Client: I'd like to understand the surface my antibody Fv is meant to cover on a SAM domain-containing protein from land plants (Embryophyta).

The target sequence is: MYTALTLKAESVDNFLQSLGLEKYAITFQAEEVDMAALVHMTDEDLKAIGIPMGPRKKIILALETRI

The starting heavy chain (HC) and light chain (LC) are: VH: QVQLQQSGAELVRPGTSVKISCKASGYTFTDNIMGWVKQRPGHGLEWIGDIDPKDGETNYNEKFKGKATLTADTSSSTAYMQLSSLTSEDSAVYFCATRYENRLYWGQGTTLTVSS VL: DIQMTQSSSSFSVSLGDRTTITCKASEDINGKLAWFQQKPGNAPRLLISGTSFRLTGVPSRFSGSGSGKDYTLSITSLQTEDVATYYCQQTYSDPLTFGGGTKLEIK

A model of the two together, with the target as the first chain:
């Protein structure tokens, strides 16, 4: 379950591009991750699909839009 | 320089309403969610709800539905929280807060005292 | 609602020591856990988001860990400026909820 306010990015590709992480788009496509799935991913999930520590931090922090 | 400036302390009578303001500067107001938090001695921190200023979409803690109403005025970059039907239980410090570039910025807090 | 329990309301700790603050969720929150620091007269300060990710400007002596229902904030080499009340918060589901707080004091 995720918070009721979700990120409004239209796609995972657009979200990654906004962070300068577009080179990882193919990884998320291969795992069939859409935005609804992405907002629920943990650090462990991102590590499991092979995202390096720096990009994982950027992604996790960008998904935290609420206090 | 990101800043959230809240309206000043309020001393009000039970049964009235109050509107607390939170004026944002130093960032694009519509890019970030604005949250509201209540703090009472002995009760810690309570999440009241939040608002997306871009479209006015809100989420409320069920405990505060009917008590709090969150709005945002994009032309003045100001978020508002109205508290209605005030009782002594509403006496607290209220904070607005927003995330910007991996940081959380808070207003200075607004002290509300509800006294007969 | 997800209840967040901080079992200790206060600790007294010596300067330079290591201490840990625990937080237990009433249900699995999937790592969506934040830690806040608050000093008297100030707004809370976000230290850690997503269980273990320190925000910009937070000293490396602060670290977070945990999974499922059980989470921990660790402070190594305690400094005088670390005297504060610490709150956990789950960000997994509405309503977002805070723990009751743990006050850290110096012996």
């Amino acid at each position: 379950m995720y918070t009721a306010l979700t990120l409004k990015a239209e796609s995972v590709d657009n979200f990654l591009q906004s962070l300068g992480l577009e080179k990882y788009a193919i990884t998320f496509q291969a795992e069939e991750v859409d935005m609804a799935a992405l907002v629920h991913m943990t650090d462990e999930d991102l590590k499991a699909i092979g995202i390096p520590m720096g990009p994982r931090k950027k992604i996790i922090l960008a998904l935290e839009t609420r206090i | 320089q990101v800043q959230l400036q809240q309206s000043g302390a309020e001393l009000v009578r039970p049964g009235t309403s109050v509107k607390i303001s939170c004026k944002a500067s130093g960032y694009t107001f519509t890019d970030n969610i604005m949250g509201w938090v209540k703090q009472r001695p002995g009760h810690g921190l309570e999440w009241i709800g939040d608002i997306d200023p871009k479209d006015g979409e809100t989420n409320y803690n069920e405990k505060f539905k009917g008590k709090a109403t969150l709005t945002a005025d994009t032309s003045s970059s100001t978020a508002y929280m109205q508290l209605s039907s005030l009782t002594s239980e509403d006496s607290a410090v209220y904070f607005c807060a927003t995330r910007y570039e991996n940081r959380l910025y808070w207003g200075q807090g607004t002290t509300l005292t509800v006294s007969s | 609602d997800i209840q967040m329990t901080q079992s200790s309301s206060s600790f007294s700790v010596s300067l330079g020591d290591r201490t840990t603050i625990t937080c237990k969720a009433s249900e699995d929150i999937n790592g969506k856990l934040a830690w806040f620091q608050q000093k008297p007269g100030n707004a809370p300060r976000l230290l850690i988001s997503g269980t273990s990710f320190r925000l910009t400007g937070v000293p490396s002596r602060f670290s977070g860990s945990g999974s499922g229902k059980d989470y921990t904030l660790s402070i190594t080499s305690l400094q005088t400026e670390d005297v504060a009340t610490y709150y956990c918060q789950q960000t997994y589901s509405d309503p977002l909820t805070f723990g009751g707080g743990t006050k850290l004091e110096i012996k």

Consultant: That surface combines short helices with loops at both ends of the target chain, mixing hydrophobic and charged side chains. All structures and binding outcomes here are computational estimates, and none has been measured. Numbering runs sequentially along each chain. The starting design, which has no reliable predicted pose, is the parent sequence until a variant improves on it.

Client: What does LC Q to M at position 89 do?

Consultant: The variant is less likely to bind, by the model. This CDR-L3 mutation trades a hydrogen-bonding amide for a hydrophobic side chain, but neither version docks convincingly, so contacts cannot explain the drop.

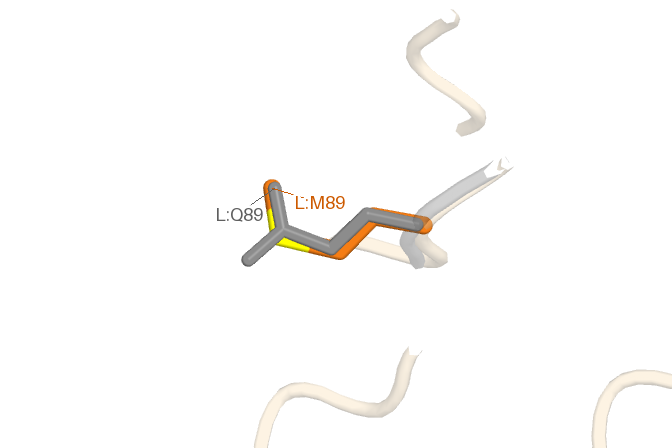
LC Q to M at position 89 has no target residue near enough to draw; close-ups show the old side chain gray, the new one orange and target residues blue. In every panel, a dashed line is a polar contact in that particular model; the text follows the consensus of the predictions, so the two can differ.

Client: How about HC R to E at position 99 with LC Y to K at position 92?

Consultant: The model rates binding less likely. The pair reverses a charge in CDR-H3 and replaces an aromatic ring with a positive charge in CDR-L3. The pose stays uncertain, and the two effects cannot be separated.

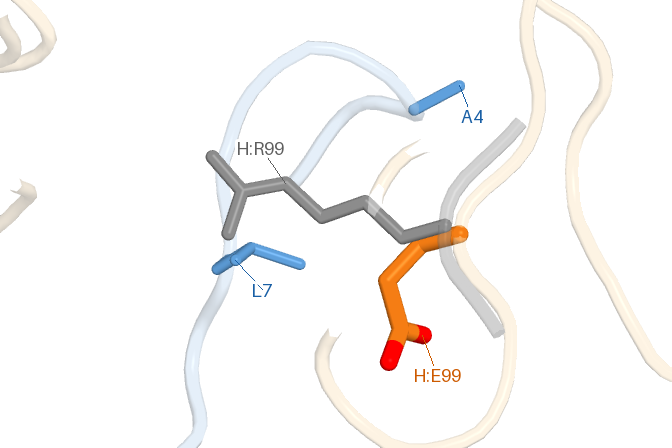
HC R to E at position 99 is shown with target A4 and L7.

Client: And HC D to P at position 50 with LC S to H at position 49?

Consultant: Again the predicted chance of binding falls. Proline removes a CDR-H2 charge and constrains the backbone, while histidine enlarges an LC framework position. No dependable contacts show which matters.

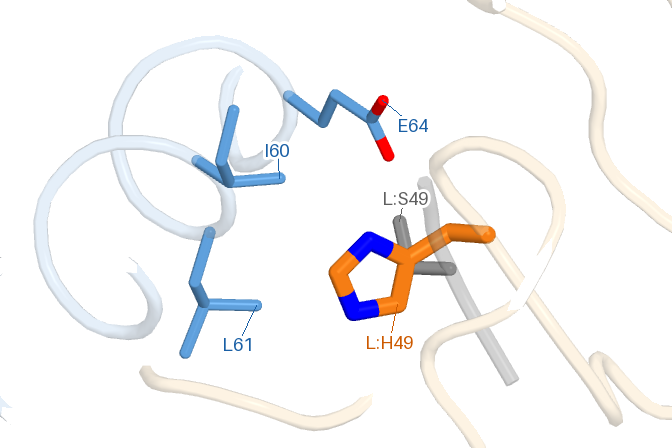
LC S to H at position 49 is shown with target I60, L61 and E64.

Client: What about HC D to Y at position 52 with LC L to Y at position 96?

Consultant: This variant is less likely to bind, by the model. Tyrosines often serve antibody interfaces well, but adding them to CDR-H2 and CDR-L3 leaves the placement unresolved.

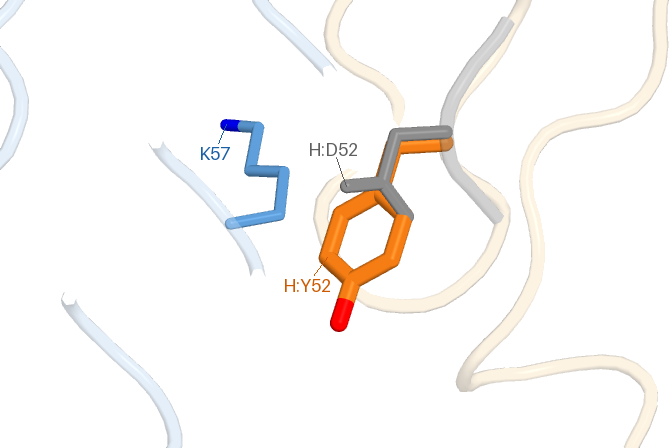
HC D to Y at position 52 is shown with target K57.

Client: Suppose we combine HC G to Y at position 35, HC D to T at position 50 and LC D to N at position 94?

Consultant: Binding becomes less likely in the prediction. CDR-H1 gains bulk, and CDR-H2 and CDR-L3 each lose a negative charge. Without a trustworthy pose, the cause is unclear.

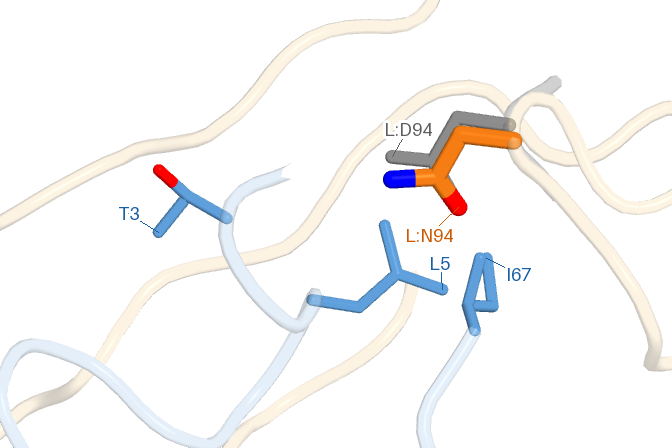
LC D to N at position 94 is shown with target T3, L5 and I67.

Client: What happens with HC N to F at position 59 and HC N to T at position 102?

Consultant: The model finds this less likely to bind too. Amides give way to an aromatic ring in CDR-H2 and a branched, hydroxyl-bearing side chain in CDR-H3, with no reliable interface to interpret.

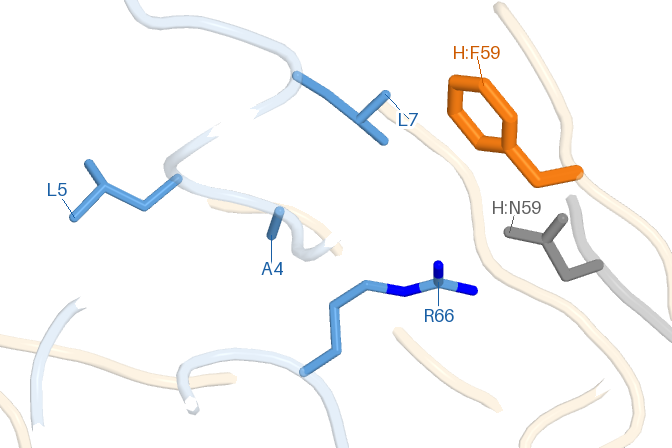
HC N to F at position 59 is shown with target A4, L5, L7 and R66.

Client: And HC L to Y at position 104 alone?

Consultant: It lowers the modelled likelihood of binding. A larger, more polar side chain may suit this CDR-H3 position poorly, though the docking is too uncertain to show why. The starting design remains the parent sequence.

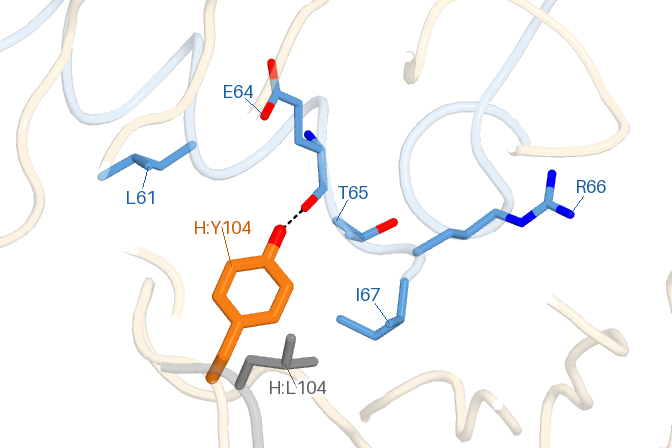
HC L to Y at position 104 is shown with target L61, E64, T65, R66 and I67.

Client: What does LC G to H at position 31 do?

Consultant: The variant is about as likely to bind as the parent sequence, by the model. The new CDR-L1 ring rests against target T42, where glycine offers no side chain. That contact brings no clear gain, so the mutation is not kept here.

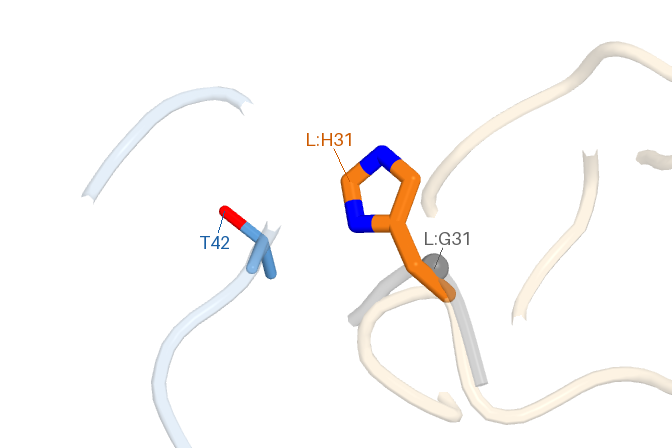
LC G to H at position 31 is shown with target T42.

Client: How about LC F to V at position 53?

Consultant: This one is more likely to bind, by the model. The parent sequence has no settled pose, whereas the CDR-L2 valine nestles against target K57, I60 and L61. A compact hydrophobic side chain plausibly fits this helical patch, including the lysine's hydrocarbon stem, better than a broad ring. The variant becomes the parent sequence.

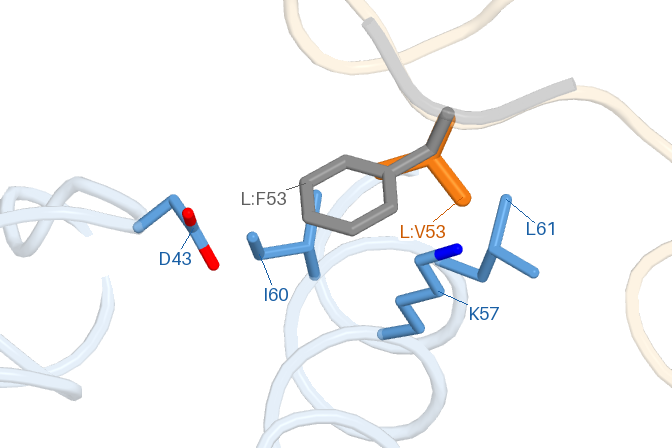
LC F to V at position 53 is shown with target D43, K57, I60 and L61.

Client: What about LC L to F at position 55 with LC T to G at position 91?

Consultant: The model makes binding far less likely. In the parent sequence, LC L55 in CDR-L2 lies against target L61, and LC T91 in CDR-L3 hydrogen-bonds to target E64. The variant has no reliable pose. Phenylalanine may crowd the helix, and glycine lacks threonine's hydroxyl, so either could be responsible.

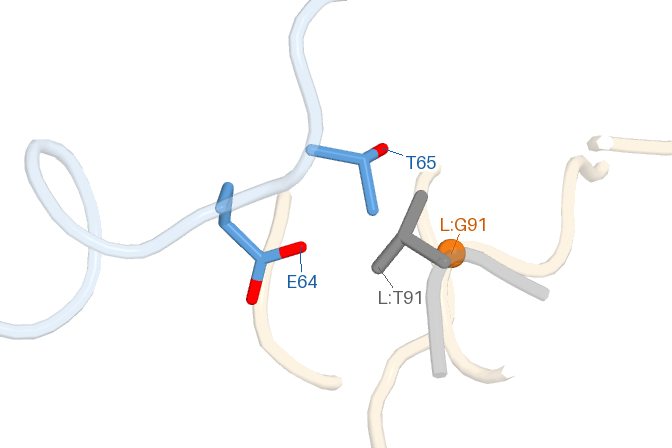
LC T to G at position 91 is shown with target E64 and T65.

Client: And HC N to Q at position 102, LC G to H at position 31 and LC T to A at position 51 together?

Consultant: Together they are more likely to bind, by the model. In CDR-H3, asparagine touches target L61, and the longer glutamine reaches A62 as well. LC H31 meets target T42, where glycine has no steady contact. LC position 51, in CDR-L2, makes no consistent contact either way. Broader packing may explain the gain, but no single mutation can take the credit. All three enter the parent sequence.

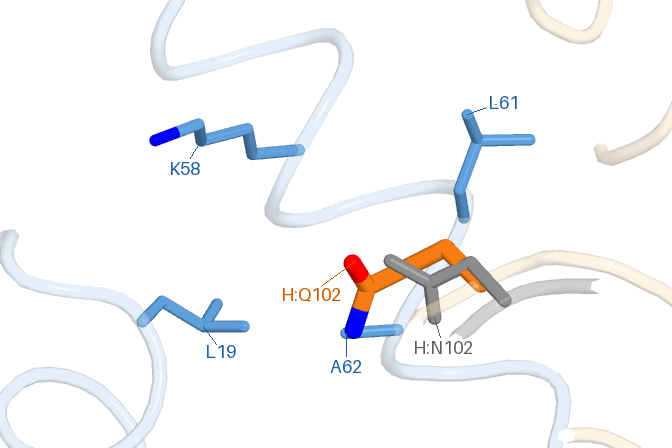
HC N to Q at position 102 is shown with target L19, K58, L61 and A62.

Client: What does HC N to K at position 59 do?

Consultant: It raises the predicted likelihood of binding. The CDR-H2 asparagine only grazes target T6 and R66, while lysine packs against T6, though its charge sits near the similarly positive R66. Elsewhere, LC K32 gains contact with target Y2, and LC Y92 meets target M1 and hydrogen-bonds to the Y2 backbone. HC Q102 loses target A62. A closer fit around the target's N-terminus seems to outweigh the repulsion, and the lysine is carried forward.

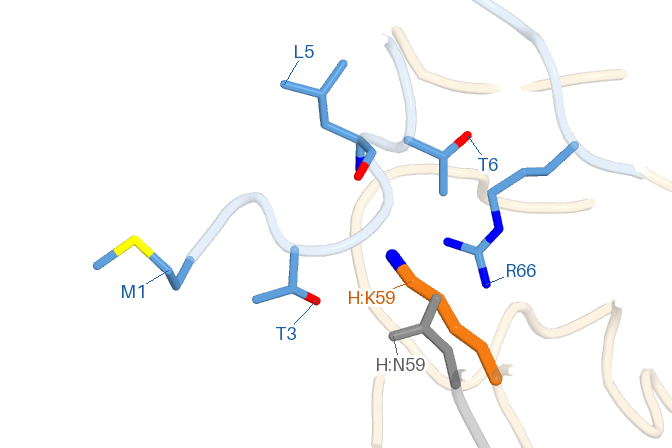
HC N to K at position 59 is shown with target M1, T3, L5, T6 and R66.

Client: Suppose we combine HC R to Q at position 99, LC R to H at position 54 and LC Y to H at position 92?

Consultant: That variant is much less likely to bind, by the model. In the parent sequence, HC R99 lies against target E64 and T65 and hydrogen-bonds to the backbone of E64 and R66. The backbone of LC R54, in CDR-L2, bonds to target K57. LC Y92 covers target M1 and Y2 and forms backbone hydrogen bonds along Y2, T3 and A4. The variant loses a dependable pose, perhaps because the shorter side chains weaken the grip on both ends of the target.

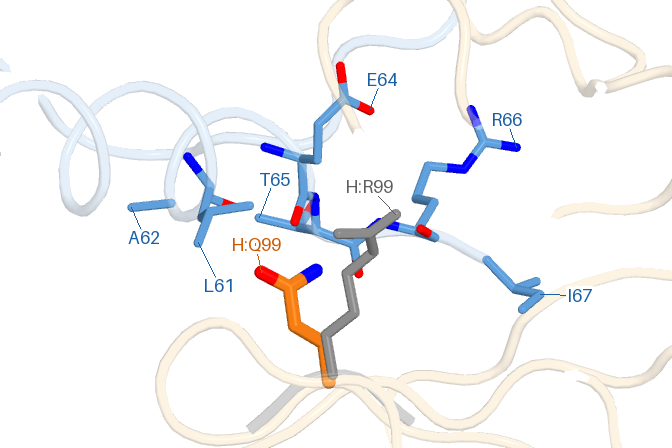
HC R to Q at position 99 is shown with target L61, A62, E64, T65, R66 and I67.

Client: What about HC D to Y at position 52, this time alone?

Consultant: Binding is less likely, by the model. The aspartate forms a salt bridge with target K8, whereas tyrosine only leans against it. LC Y92 also loses its contact with target M1 and its hydrogen bond to the Y2 backbone. These losses probably outweigh the relief of HC K59 no longer sitting near target R66.

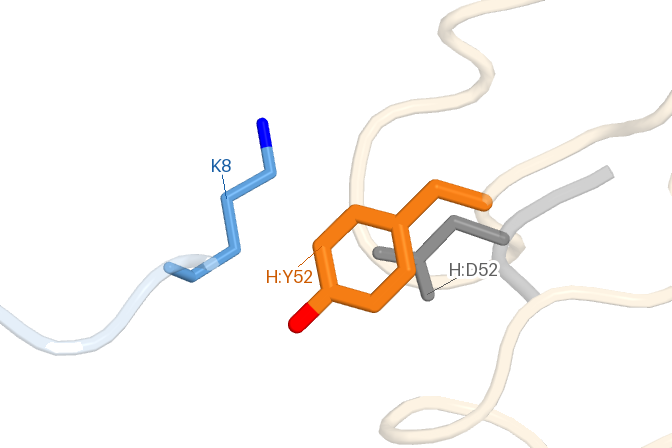
HC D to Y at position 52 is shown with target K8.

Client: And LC S to M at position 49?

Consultant: The modelled chance of binding drops sharply. Serine just brushes target I60, L61 and E64, while methionine presses against L61 and E64. HC W47 gains contact with target R66, and HC Q102 with A62, but LC K32 loses target Y2 and LC Y92 loses its bond to that residue's backbone. The extra bulk may shift the binder away from the N-terminus, so new contacts need not mean a better fit.

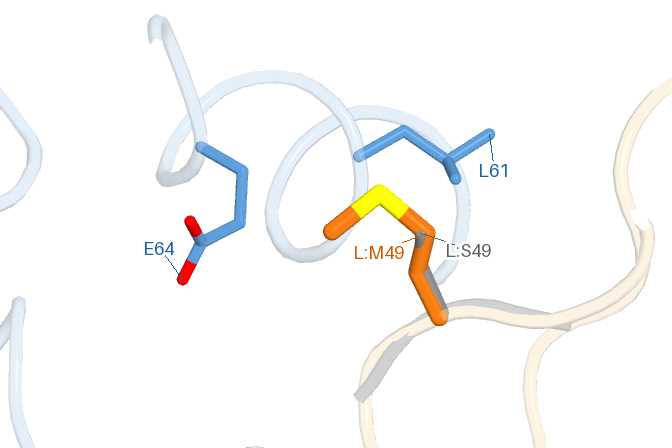
LC S to M at position 49 is shown with target L61 and E64.

Client: How about HC E to K at position 57 with LC S to G at position 49?

Consultant: The pair is more likely to bind, by the model. In CDR-H2, glutamate's salt bridge to target K8 disappears, and lysine finds no steady partner, which hardly explains a gain. LC G49 only skims target I60 and L61, while HC R99 now packs against target R66 and HC Q102 regains A62. Glycine may leave the helix room to settle, consistent with the poorer histidine and methionine variants, but its effect is not isolated. Both mutations join the parent sequence.

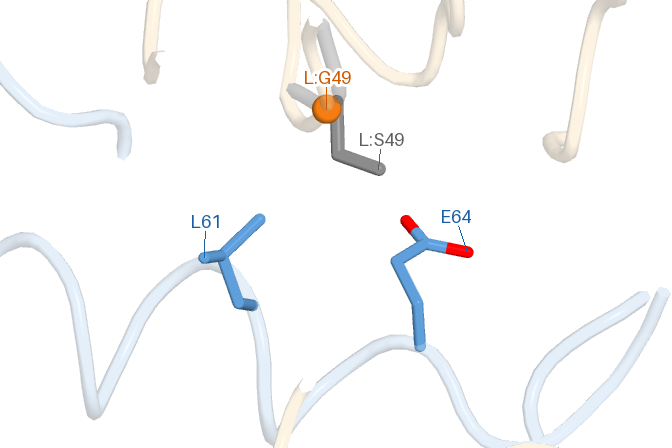
LC S to G at position 49 is shown with target L61 and E64.

Client: What happens with HC D to F at position 50, HC R to K at position 99 and LC L to M at position 96?

Consultant: By the model, binding is far less likely. HC D50 has a salt bridge to target R66, while phenylalanine contacts T6 instead. HC R99 spans target E64 to R66 and bonds to the R66 backbone, whereas lysine packs and bonds at A62 and T65. LC M96 adds target R66 to leucine's contact with I67. New contacts appear at target K8 and T65, yet LC K32 loses target Y2 and LC Q89 loses its hydrogen bond to the I67 backbone. Weaker anchoring of the target's C-terminus is a plausible cause, though the mutations cannot be separated.

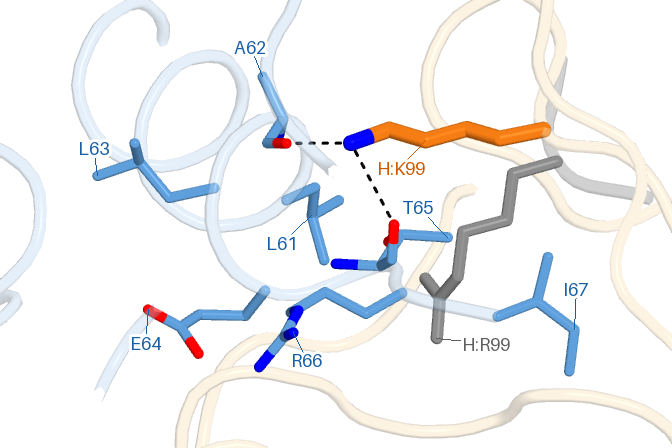
HC R to K at position 99 is shown with target L61 through I67.

Client: Which design comes out best overall?

Consultant: The one carrying HC K57, K59 and Q102 with LC H31, G49, A51 and V53. By the model, it is far more likely to bind than the starting design, and its interface is confidently predicted.

Its sequence is: VH: QVQLQQSGAELVRPGTSVKISCKASGYTFTDNIMGWVKQRPGHGLEWIGDIDPKDGKTKYNEKFKGKATLTADTSSSTAYMQLSSLTSEDSAVYFCATRYEQRLYWGQGTTLTVSS VL: DIQMTQSSSSFSVSLGDRTTITCKASEDINHKLAWFQQKPGNAPRLLIGGASVRLTGVPSRFSGSGSGKDYTLSITSLQTEDVATYYCQQTYSDPLTFGGGTKLEIK

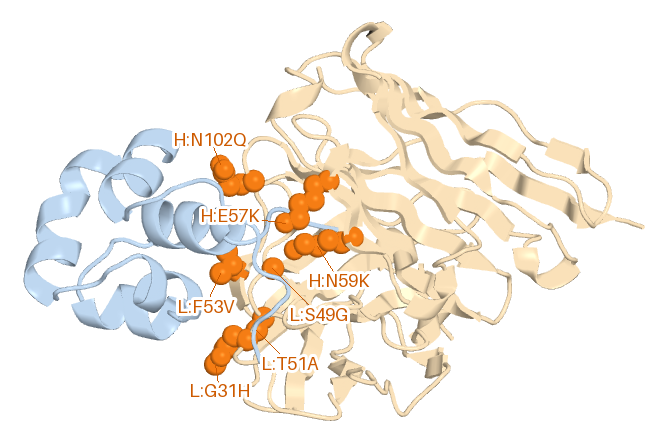
The final complex shows the target in pale blue, the binder in pale orange and side chains that differ from the start as orange spheres.

Client: So what does this target want from a binder?

Consultant: The predictions favor compact hydrophobic side chains against its K57, I60 and L61, supplied by LC V53 and L55, with a very small residue at LC position 49. At its N-terminus, they favor the aromatic LC Y92 over M1 and Y2, and the long HC K59 hydrogen-bonding to T6.

At its C-terminus, the modelled interface pairs target R66 with the acidic HC D50 and LC D94, and target E64 with the hydroxyl of LC T91. HC R99 and LC Q89 hydrogen-bond to the backbone, while HC L104, HC W106 and LC L96 surround the hydrophobic target I67. Support for these positions comes mostly from contacts and combined mutations, so their individual importance is less certain.

The predictions argue against bulk at LC positions 49 and 53, tyrosine in place of HC D52, and combinations that replace HC D50, HC R99 or LC Y92. Above all, they disfavor gaining local contacts at the expense of the hold on either end of the target.